A tryptophan on a strand of the molybdopterin synthase catalytic subunit marks the site explored here: at the outset, it lies against a pair of tyrosines from a 73-residue minibinder. Nearby are a second tryptophan, a proline-containing loop and a charged helix.

Target sequence: MEFVSLDTPLSARDEVALIPPVSGGNVNSNELGLFKITDTTITVQDVTKPIRGNDAGAVVTFLGTVRDNTMGRATAYLEYEAYAPMAEKKMAEIANEARDKWGIKRMAMIHRVGRLEIGQVSVAVGVASPHRKDGFEACQYAMDRLKQIVPIWKREVWCDGEEEWVKPDPVYFQNSPNR

Starting binder: DLEKAARTLQFKVAEYLEQLKDKGVKDTVNIKLTLEFDGKKAELELPISPNDLAPHQKVQQAVYDVYQEVKNQ

Co-folded model of the target and the binder:
Amino acid sequence: MEFVSLDTPLSARDEVALIPPVSGGNVNSNELGLFKITDTTITVQDVTKPIRGNDAGAVVTFLGTVRDNTMGRATAYLEYEAYAPMAEKKMAEIANEARDKWGIKRMAMIHRVGRLEIGQVSVAVGVASPHRKDGFEACQYAMDRLKQIVPIWKREVWCDGEEEWVKPDPVYFQNSPNR
Amino acid sequence: DLEKAARTLQFKVAEYLEQLKDKGVKDTVNIKLTLEFDGKKAELELPISPNDLAPHQKVQQAVYDVYQEVKNQ
């Protein structure tokens, strides 16, 4: 067993909780919806069911799927890990930001961890809003903010057998989505 | 392994920044990141505000940089 020596010059607040295994379930009491890290398959119903309501005229969903390549290099599979309690807290923060900006009714965000094969769903977002434009914008915002503030780790395993920590998406995403 | 060490470091920094945010800290802090594995060591300083627009991405980039430095020794 190898021991990792970690040193961050943090002030007198060097409290670090042990990183727990992924915990699933619908224990989030946030009134906006469901925010969950899961190690099981994600379906679109997992994000549409918790956001149902007759006060919404639009439901927008996004599914992030594992592609067969990253920047042209062939991918065998991905592995995700997350600091689940903080990740779920940050997802709820994003929903509050979206409500404040667009007046959405509910939002759900679910991210899968563990090994994911090509084509599997890594992340799902659902947004319930009065009107479709706000729903589309809030959904895009949620994904962009997820990459900016939610502590999720991704490792790429290439078809040639190499493994590497995946560099995060571009740091600056204040003005527009990456096209 | 080295990636596990880097992941643990990233999560420690994320937790520290969250604690600062919970206390209302808004000023930039200097976090010294140290990654040591199998006798190899790398360090860098990360100036960052708890209220940064993309704090997680900045932490990930800094941890990626120290990870690469250790890996390439």

All structures and binding outcomes here are computed, and none has been checked by experiment. Each mutant is made from the parent sequence, the best design so far, and its mutations are carried forward only if it does better.

## Positions 36 and 71

Changing glutamate 36 to tyrosine and lysine 71 to tryptophan in the binder is expected to lower affinity. Neither Glu36, on the first strand, nor Lys71, on the second helix, touches the target consistently. The mutant cannot be placed reliably, so contacts do not explain the loss.

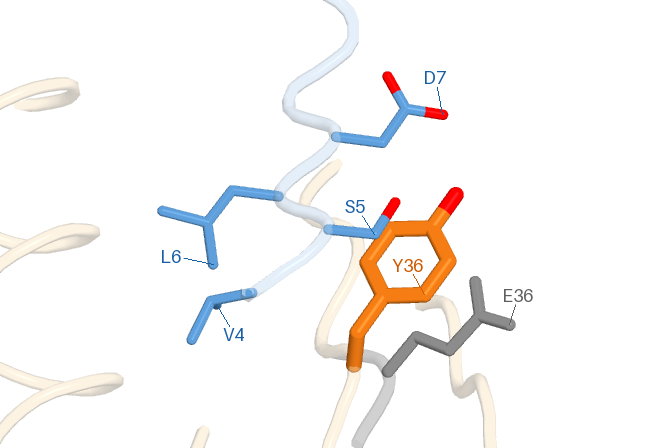
Glutamate 36 (gray) to tyrosine (orange), overlaid on the parent's pose, with target Val4, Ser5, Leu6 and Asp7 (blue). Only one of the repeated predictions is pictured each time, with dashes for its possible hydrogen bonds; the description keeps to bonds found in a majority of the models.

## Positions 56 and 63

After histidine 56 to aspartate and valine 63 to lysine, predicted binding deteriorates. Binder His56 rests on target Ile149, Val150 and Pro151 and hydrogen-bonds to the backbone there, while Val63 has no stable contact. The mutant's pose is uncertain. A carboxylate may suit that nonpolar patch poorly, but the lysine could also be responsible.

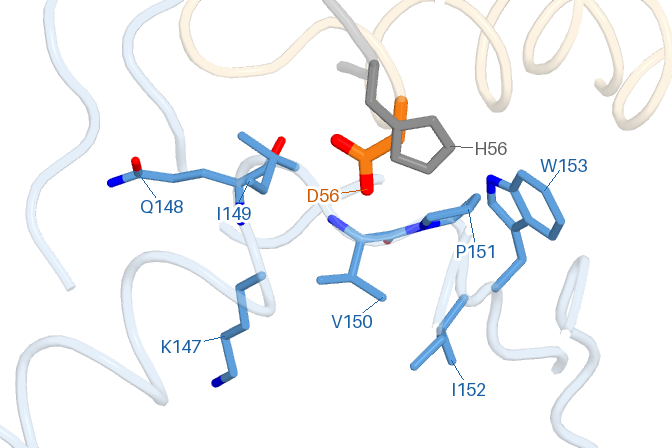
Histidine 56 to aspartate, with target Lys147 through Trp153.

## Positions 30 and 37

Asparagine 30 to serine with phenylalanine 37 to tyrosine leaves predicted affinity about as it is. Neither original strand residue engages the target steadily, nor does Tyr37. Ser30 meets target Met1 and pairs its backbone with Glu2 and Val4, but binder His56 loses its hydrogen bond to target Ile152, perhaps offsetting the gain.

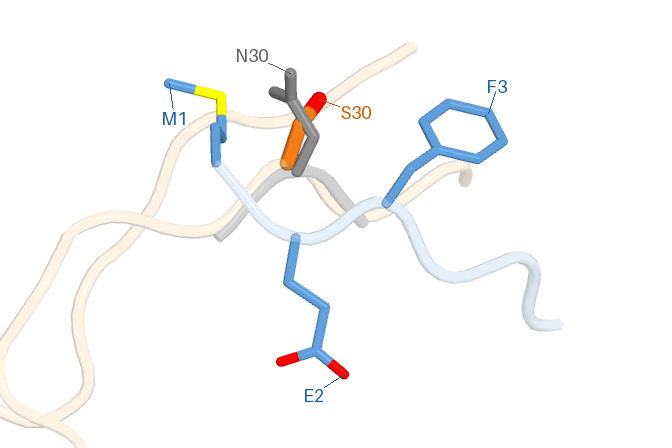
Asparagine 30 to serine, with the parent overlaid on the new pose beside target Met1, Glu2 and Phe3.

## Position 63

With valine 63 changed to isoleucine, the modelled binder engages the target about as well as the parent sequence does. The mutation slightly enlarges a helix residue that has no lasting target contact. The mutant's placement is doubtful, so what the isoleucine touches is unknown.

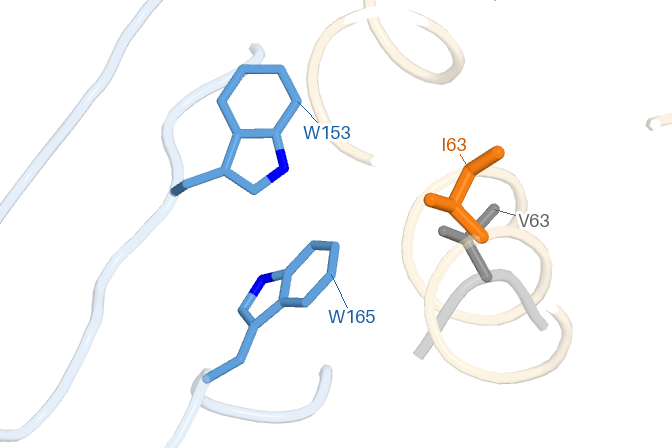
Valine 63 to isoleucine, with target Trp153 and Trp165.

## Positions 5 and 57

When alanine 5 goes to leucine and glutamine 57 to glutamate, predicted binding stays about the same. Leu5 grazes target Met1, where alanine had no regular partner, and Glu57 lies against target Gln148 just as the similarly shaped glutamine did. The binder shifts position without evident benefit.

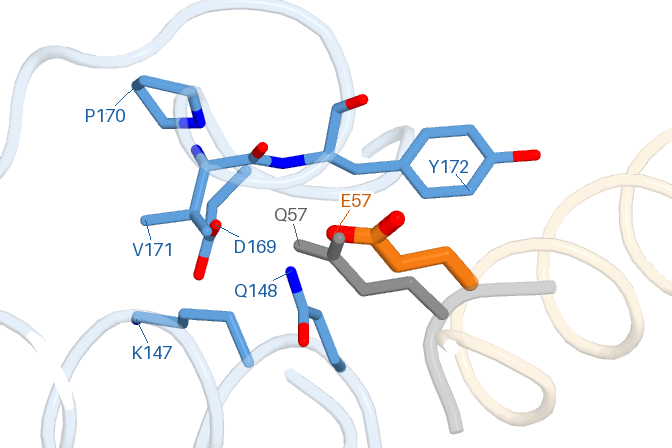
Glutamine 57 to glutamate, with target Lys147, Gln148 and Asp169 through Tyr172.

## Position 56

Changing histidine 56 to tryptophan is expected to raise affinity. Like histidine, Trp56 bonds backbone to backbone with target Gln148, covers Ile149, Val150 and Pro151, and hydrogen-bonds to the main chain of Val150 and Ile152. It also packs against Ile152, suggesting that the larger ring fills the site better while preserving the polar contacts. Trp56 joins the parent sequence.

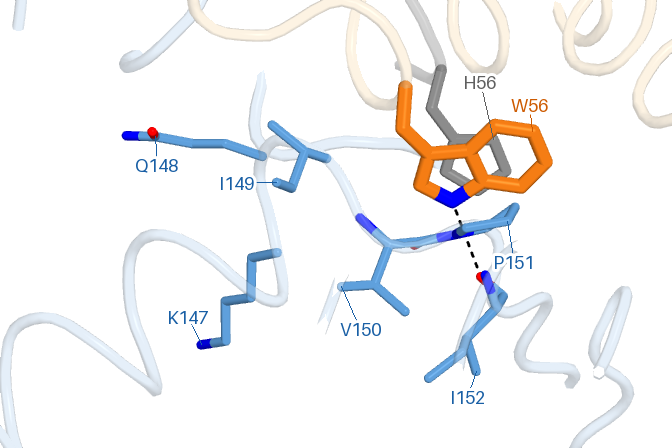
Histidine 56 to tryptophan, with target Lys147 through Ile152.

## Positions 21 and 57

Predicted binding worsens after lysine 21 to asparagine and glutamine 57 to tyrosine. Asn21 escapes the like charge of target Lys90 but gives up a salt bridge to Glu93. Tyr57 trades packing on target Lys147, Gln148 and Phe173 for Pro168, Pro170 and a backbone hydrogen bond with Gln148. Binder Glu18 also slips off target Met86. Either mutation could account for the decline.

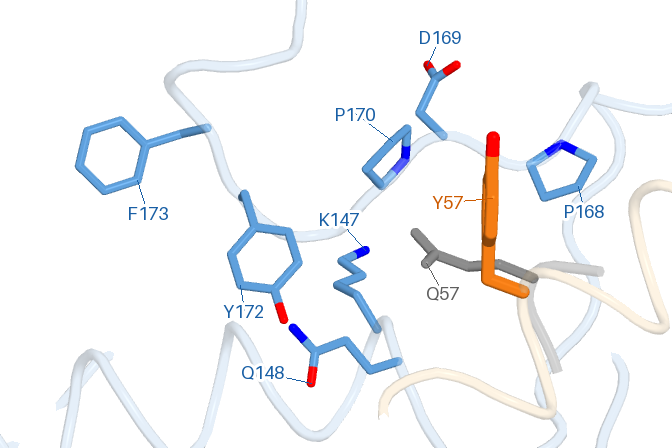
Glutamine 57 to tyrosine, with target Lys147, Gln148, Pro168, Pro170 and Phe173.

## Positions 14 and 16

Alanine 14 to lysine with tyrosine 16 to phenylalanine sharply weakens predicted affinity. In the parent sequence, Ala14 sits against target Met86, and Tyr16 against target Val4 and Leu6. No dependable pose emerges for the mutant. A long, charged lysine may not fit where a methyl group did, though the lost hydroxyl could matter too.

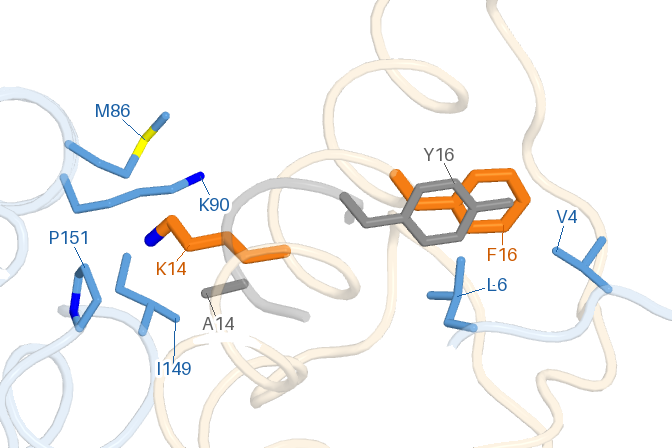
Alanine 14 to lysine and tyrosine 16 to phenylalanine, with target Val4, Leu6, Met86 and Lys90.

## Positions 11 and 55

With phenylalanine 11 changed to tyrosine and proline 55 to leucine, the target is predicted to be held less well. The ring at 11 keeps target Tyr83 but loses Ala82. Pro55 nestled against target Ile149, whereas leucine only brushes it and Gln148. Binder Ala54 also leaves target Gln148, and these losses seem to outweigh a new contact between binder Tyr64 and target Pro168.

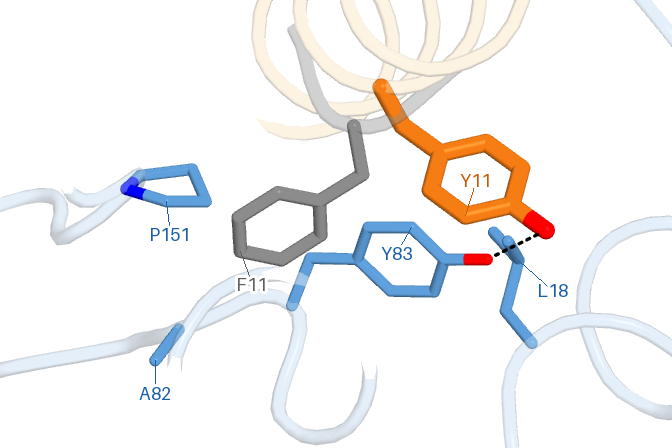
Phenylalanine 11 to tyrosine, with target Leu18, Ala82, Tyr83 and Pro151.

## Positions 6 and 54

When alanine 6 goes to phenylalanine and alanine 54 to leucine, binding is expected to weaken greatly. Ala6 touches target Trp165, and Ala54, in a binder loop, touches target Gln148. Alanine lets surfaces approach closely, so crowding at either spot is plausible, but the mutant's pose is too uncertain to confirm it.

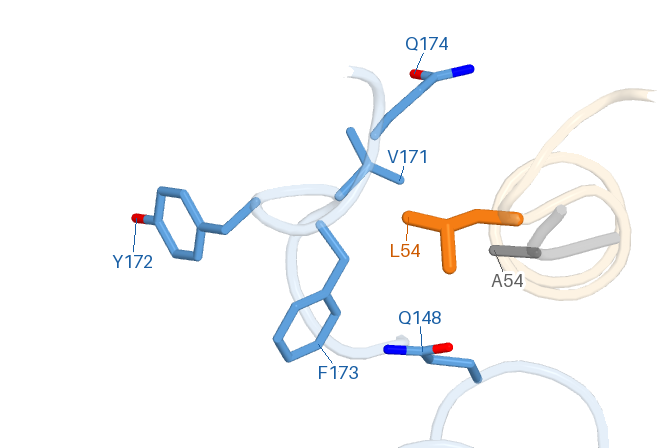
Alanine 54 to leucine, with target Gln148 and Val171 through Gln174.

## Positions 58 and 64

Changing lysine 58 to methionine and tyrosine 64 to glutamate is expected to lower affinity. On the binder's second helix, Lys58 leans on target Phe173, and Tyr64 on target Trp165 and Lys167. The new contacts are unresolved. Swapping an aromatic ring for a charge beside Trp165 is a likely cost, although it is not tested alone.

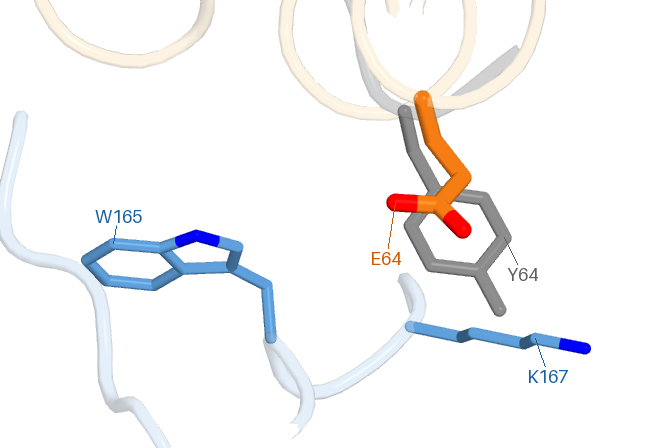
Tyrosine 64 to glutamate, with target Trp165 and Lys167.

## Positions 37 and 63

After phenylalanine 37 to tyrosine and valine 63 to isoleucine, predicted binding deteriorates steeply. In the current parent sequence, Phe37 skims target Leu10 and Val63 contacts target Trp165; the mutant has no trustworthy pose. Both mutations appeared in neutral mutants before Trp56 arrived, so either their combination or the changed background may be the problem.

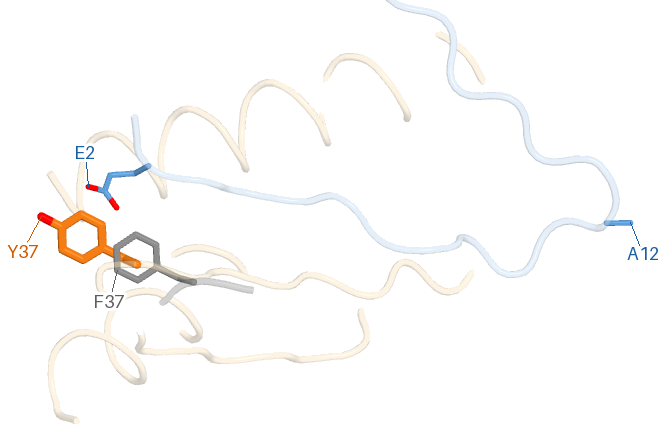
Phenylalanine 37 to tyrosine, with target Glu2 and Ala12.

## Positions 14 and 15

Alanine 14 to arginine with glutamate 15 to serine greatly weakens computed affinity. Binder Ala14 and Glu15 lie against target Met86 and Tyr83 respectively, and their replacements cannot be located with confidence. As with lysine, a long positive side chain at 14 is suspect, but serine may also be too short to reach Tyr83.

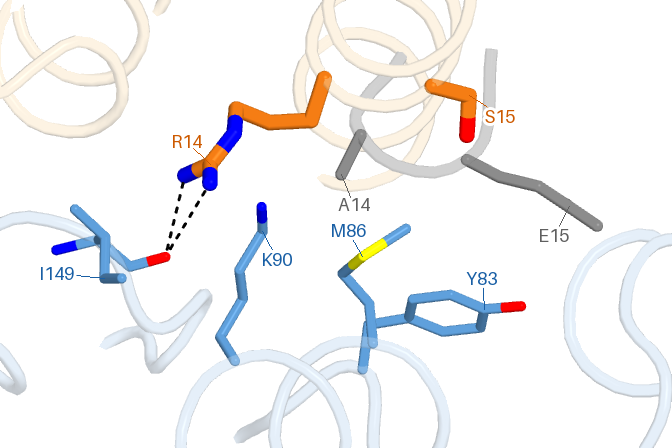
Alanine 14 to arginine and glutamate 15 to serine, with target Tyr83, Met86, Lys90 and Ile149.

## Positions 5 and 8

With alanine 5 changed to glutamine and threonine 8 to aspartate, the modelled binder engages the target better. Neither first-helix position has a steady contact before or after, so the effect may be indirect. Elsewhere, binder Glu3 gains a hydrogen bond to the backbone of target Trp165, and binder Tyr64 reaches target Pro168. Both mutations are kept.

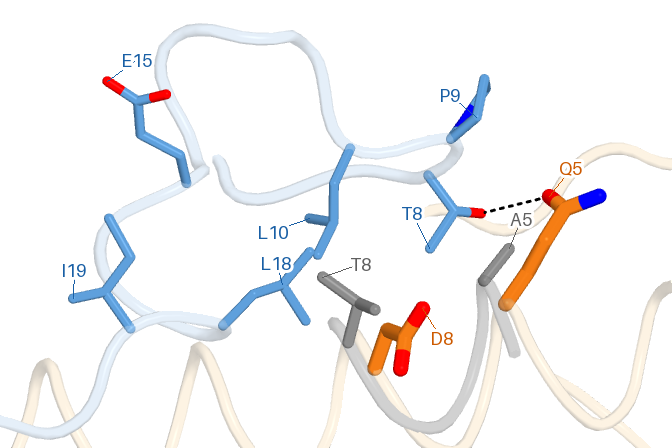
Alanine 5 to glutamine and threonine 8 to aspartate, with target Pro9, Leu10, Leu18 and Ile19.

## Positions 7 and 16

When arginine 7 goes to leucine and tyrosine 16 to tryptophan, binding is predicted to weaken. Leu7 still meets target Glu81 and Trp153 but cannot form arginine's salt bridge to Glu81. The pose shifts, position 16 moves from target Val4 and Leu6 to Thr8, and binder Gln10 gains a hydrogen bond to Trp153. The lost charge pair is one plausible cause.

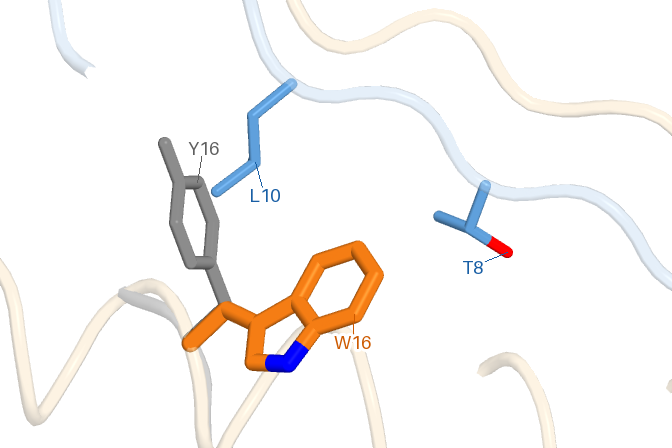
Tyrosine 16 to tryptophan, with the parent overlaid on the new pose beside target Thr8 and Leu10.

## Position 32

Changing lysine 32 to threonine is expected to leave affinity roughly intact. This strand residue's backbone hydrogen bonds move from target Val4 and Leu6 to Thr8 and Leu10, and its packing moves from Ser5 to Pro9. The target's N-terminal stretch appears able to pair in more than one register.

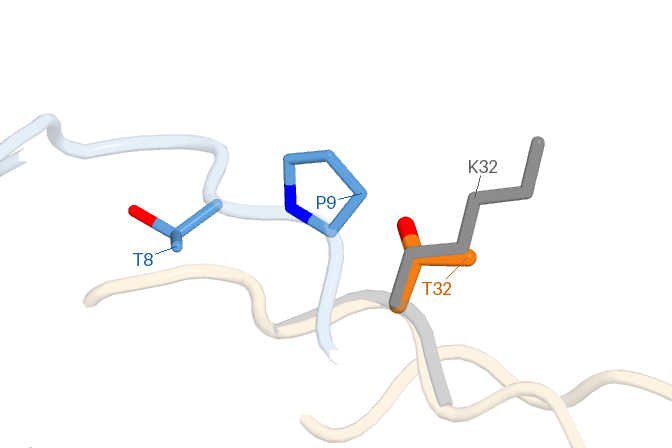
Lysine 32 to threonine, with the parent overlaid on the new pose beside target Thr8 and Pro9.

## Positions 3 and 27

After glutamate 3 to methionine and aspartate 27 to glycine, predicted binding improves greatly. Met3 gives up glutamate's salt bridge to target Arg155 and its hydrogen bond to Trp165. It stays against Trp153 and Trp165, however, and adds packing on Arg155, Glu163 and Glu164. Loop position 27 has no regular contact either way. Broader packing by the flexible, nonpolar methionine is a reasonable explanation, though glycine may contribute. Both enter the parent sequence.

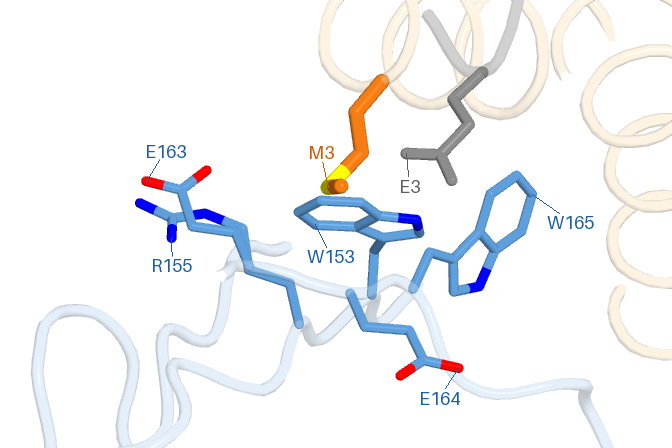
Glutamate 3 to methionine, with target Trp153, Arg155, Glu163, Glu164 and Trp165.

## Positions 32 and 53

Lysine 32 to proline with leucine 53 to proline leaves predicted affinity much as it is. Pro32, which lacks an amide hydrogen, loses the backbone pairing that Lys32 now makes with target Leu10. Pro53 retains leucine's backbone hydrogen bond to target Arg145. Neither mutation is kept.

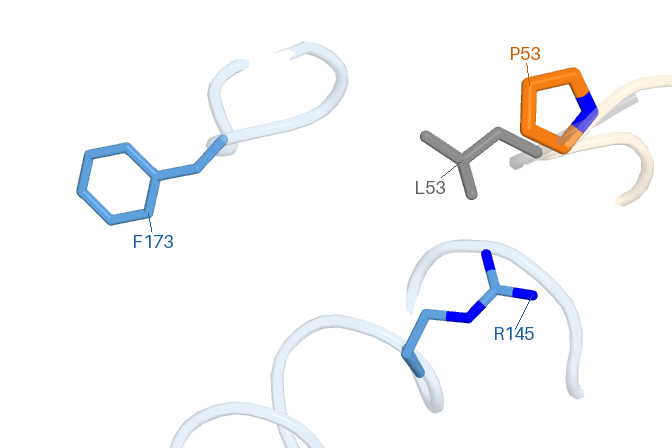
Leucine 53 to proline, with target Arg145 and Phe173.

## What this target wants

The best design combines glutamate 3 to methionine, alanine 5 to glutamine, threonine 8 to aspartate, aspartate 27 to glycine and histidine 56 to tryptophan. It is predicted to bind far better than the starting binder, with a confidently modelled interface.

Final binder: DLMKQARDLQFKVAEYLEQLKDKGVKGTVNIKLTLEFDGKKAELELPISPNDLAPWQKVQQAVYDVYQEVKNQ

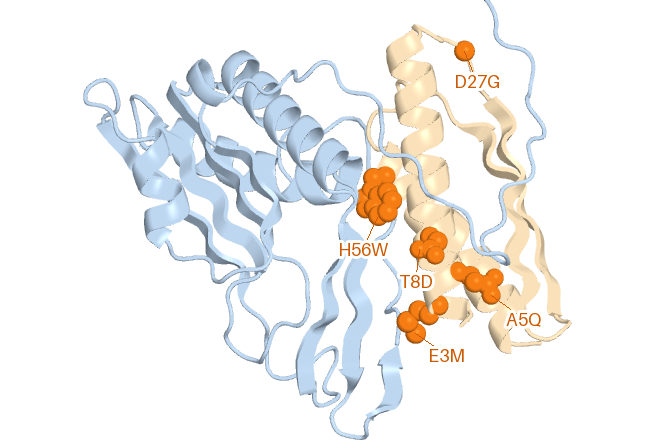
The final complex, with the target pale blue, the binder pale orange and side chains that differ from the start as orange spheres.

The predictions favor a large aromatic residue at binder position 56, covering target Ile149 through Ile152 while keeping hydrogen bonds to that backbone. Tryptophan here is the only gain traced to a single mutation. Around target Trp153 and Trp165, they favor a largely nonpolar surface: methionine at 3, alanine at 6, valine at 63 and tyrosines at 64 and 67.

The best model also keeps binder Phe11 and Glu15 against target Tyr83, and pairs opposite charges: binder Arg7 with target Glu81, and the never-mutated Glu18 and Asp22 with target Lys89. Backbone pairing at binder position 32 looks dispensable.

The predictions disfavor mutants that enlarge the alanines at 6, 14 and 54, put an acid at 56 or 64, or remove the charge at 7. Each of those changes came with a second mutation, so individual blame remains an inference. Overall, the favored binder has nonpolar bulk where there is room, small side chains where the surfaces meet closely, and complementary charges alongside.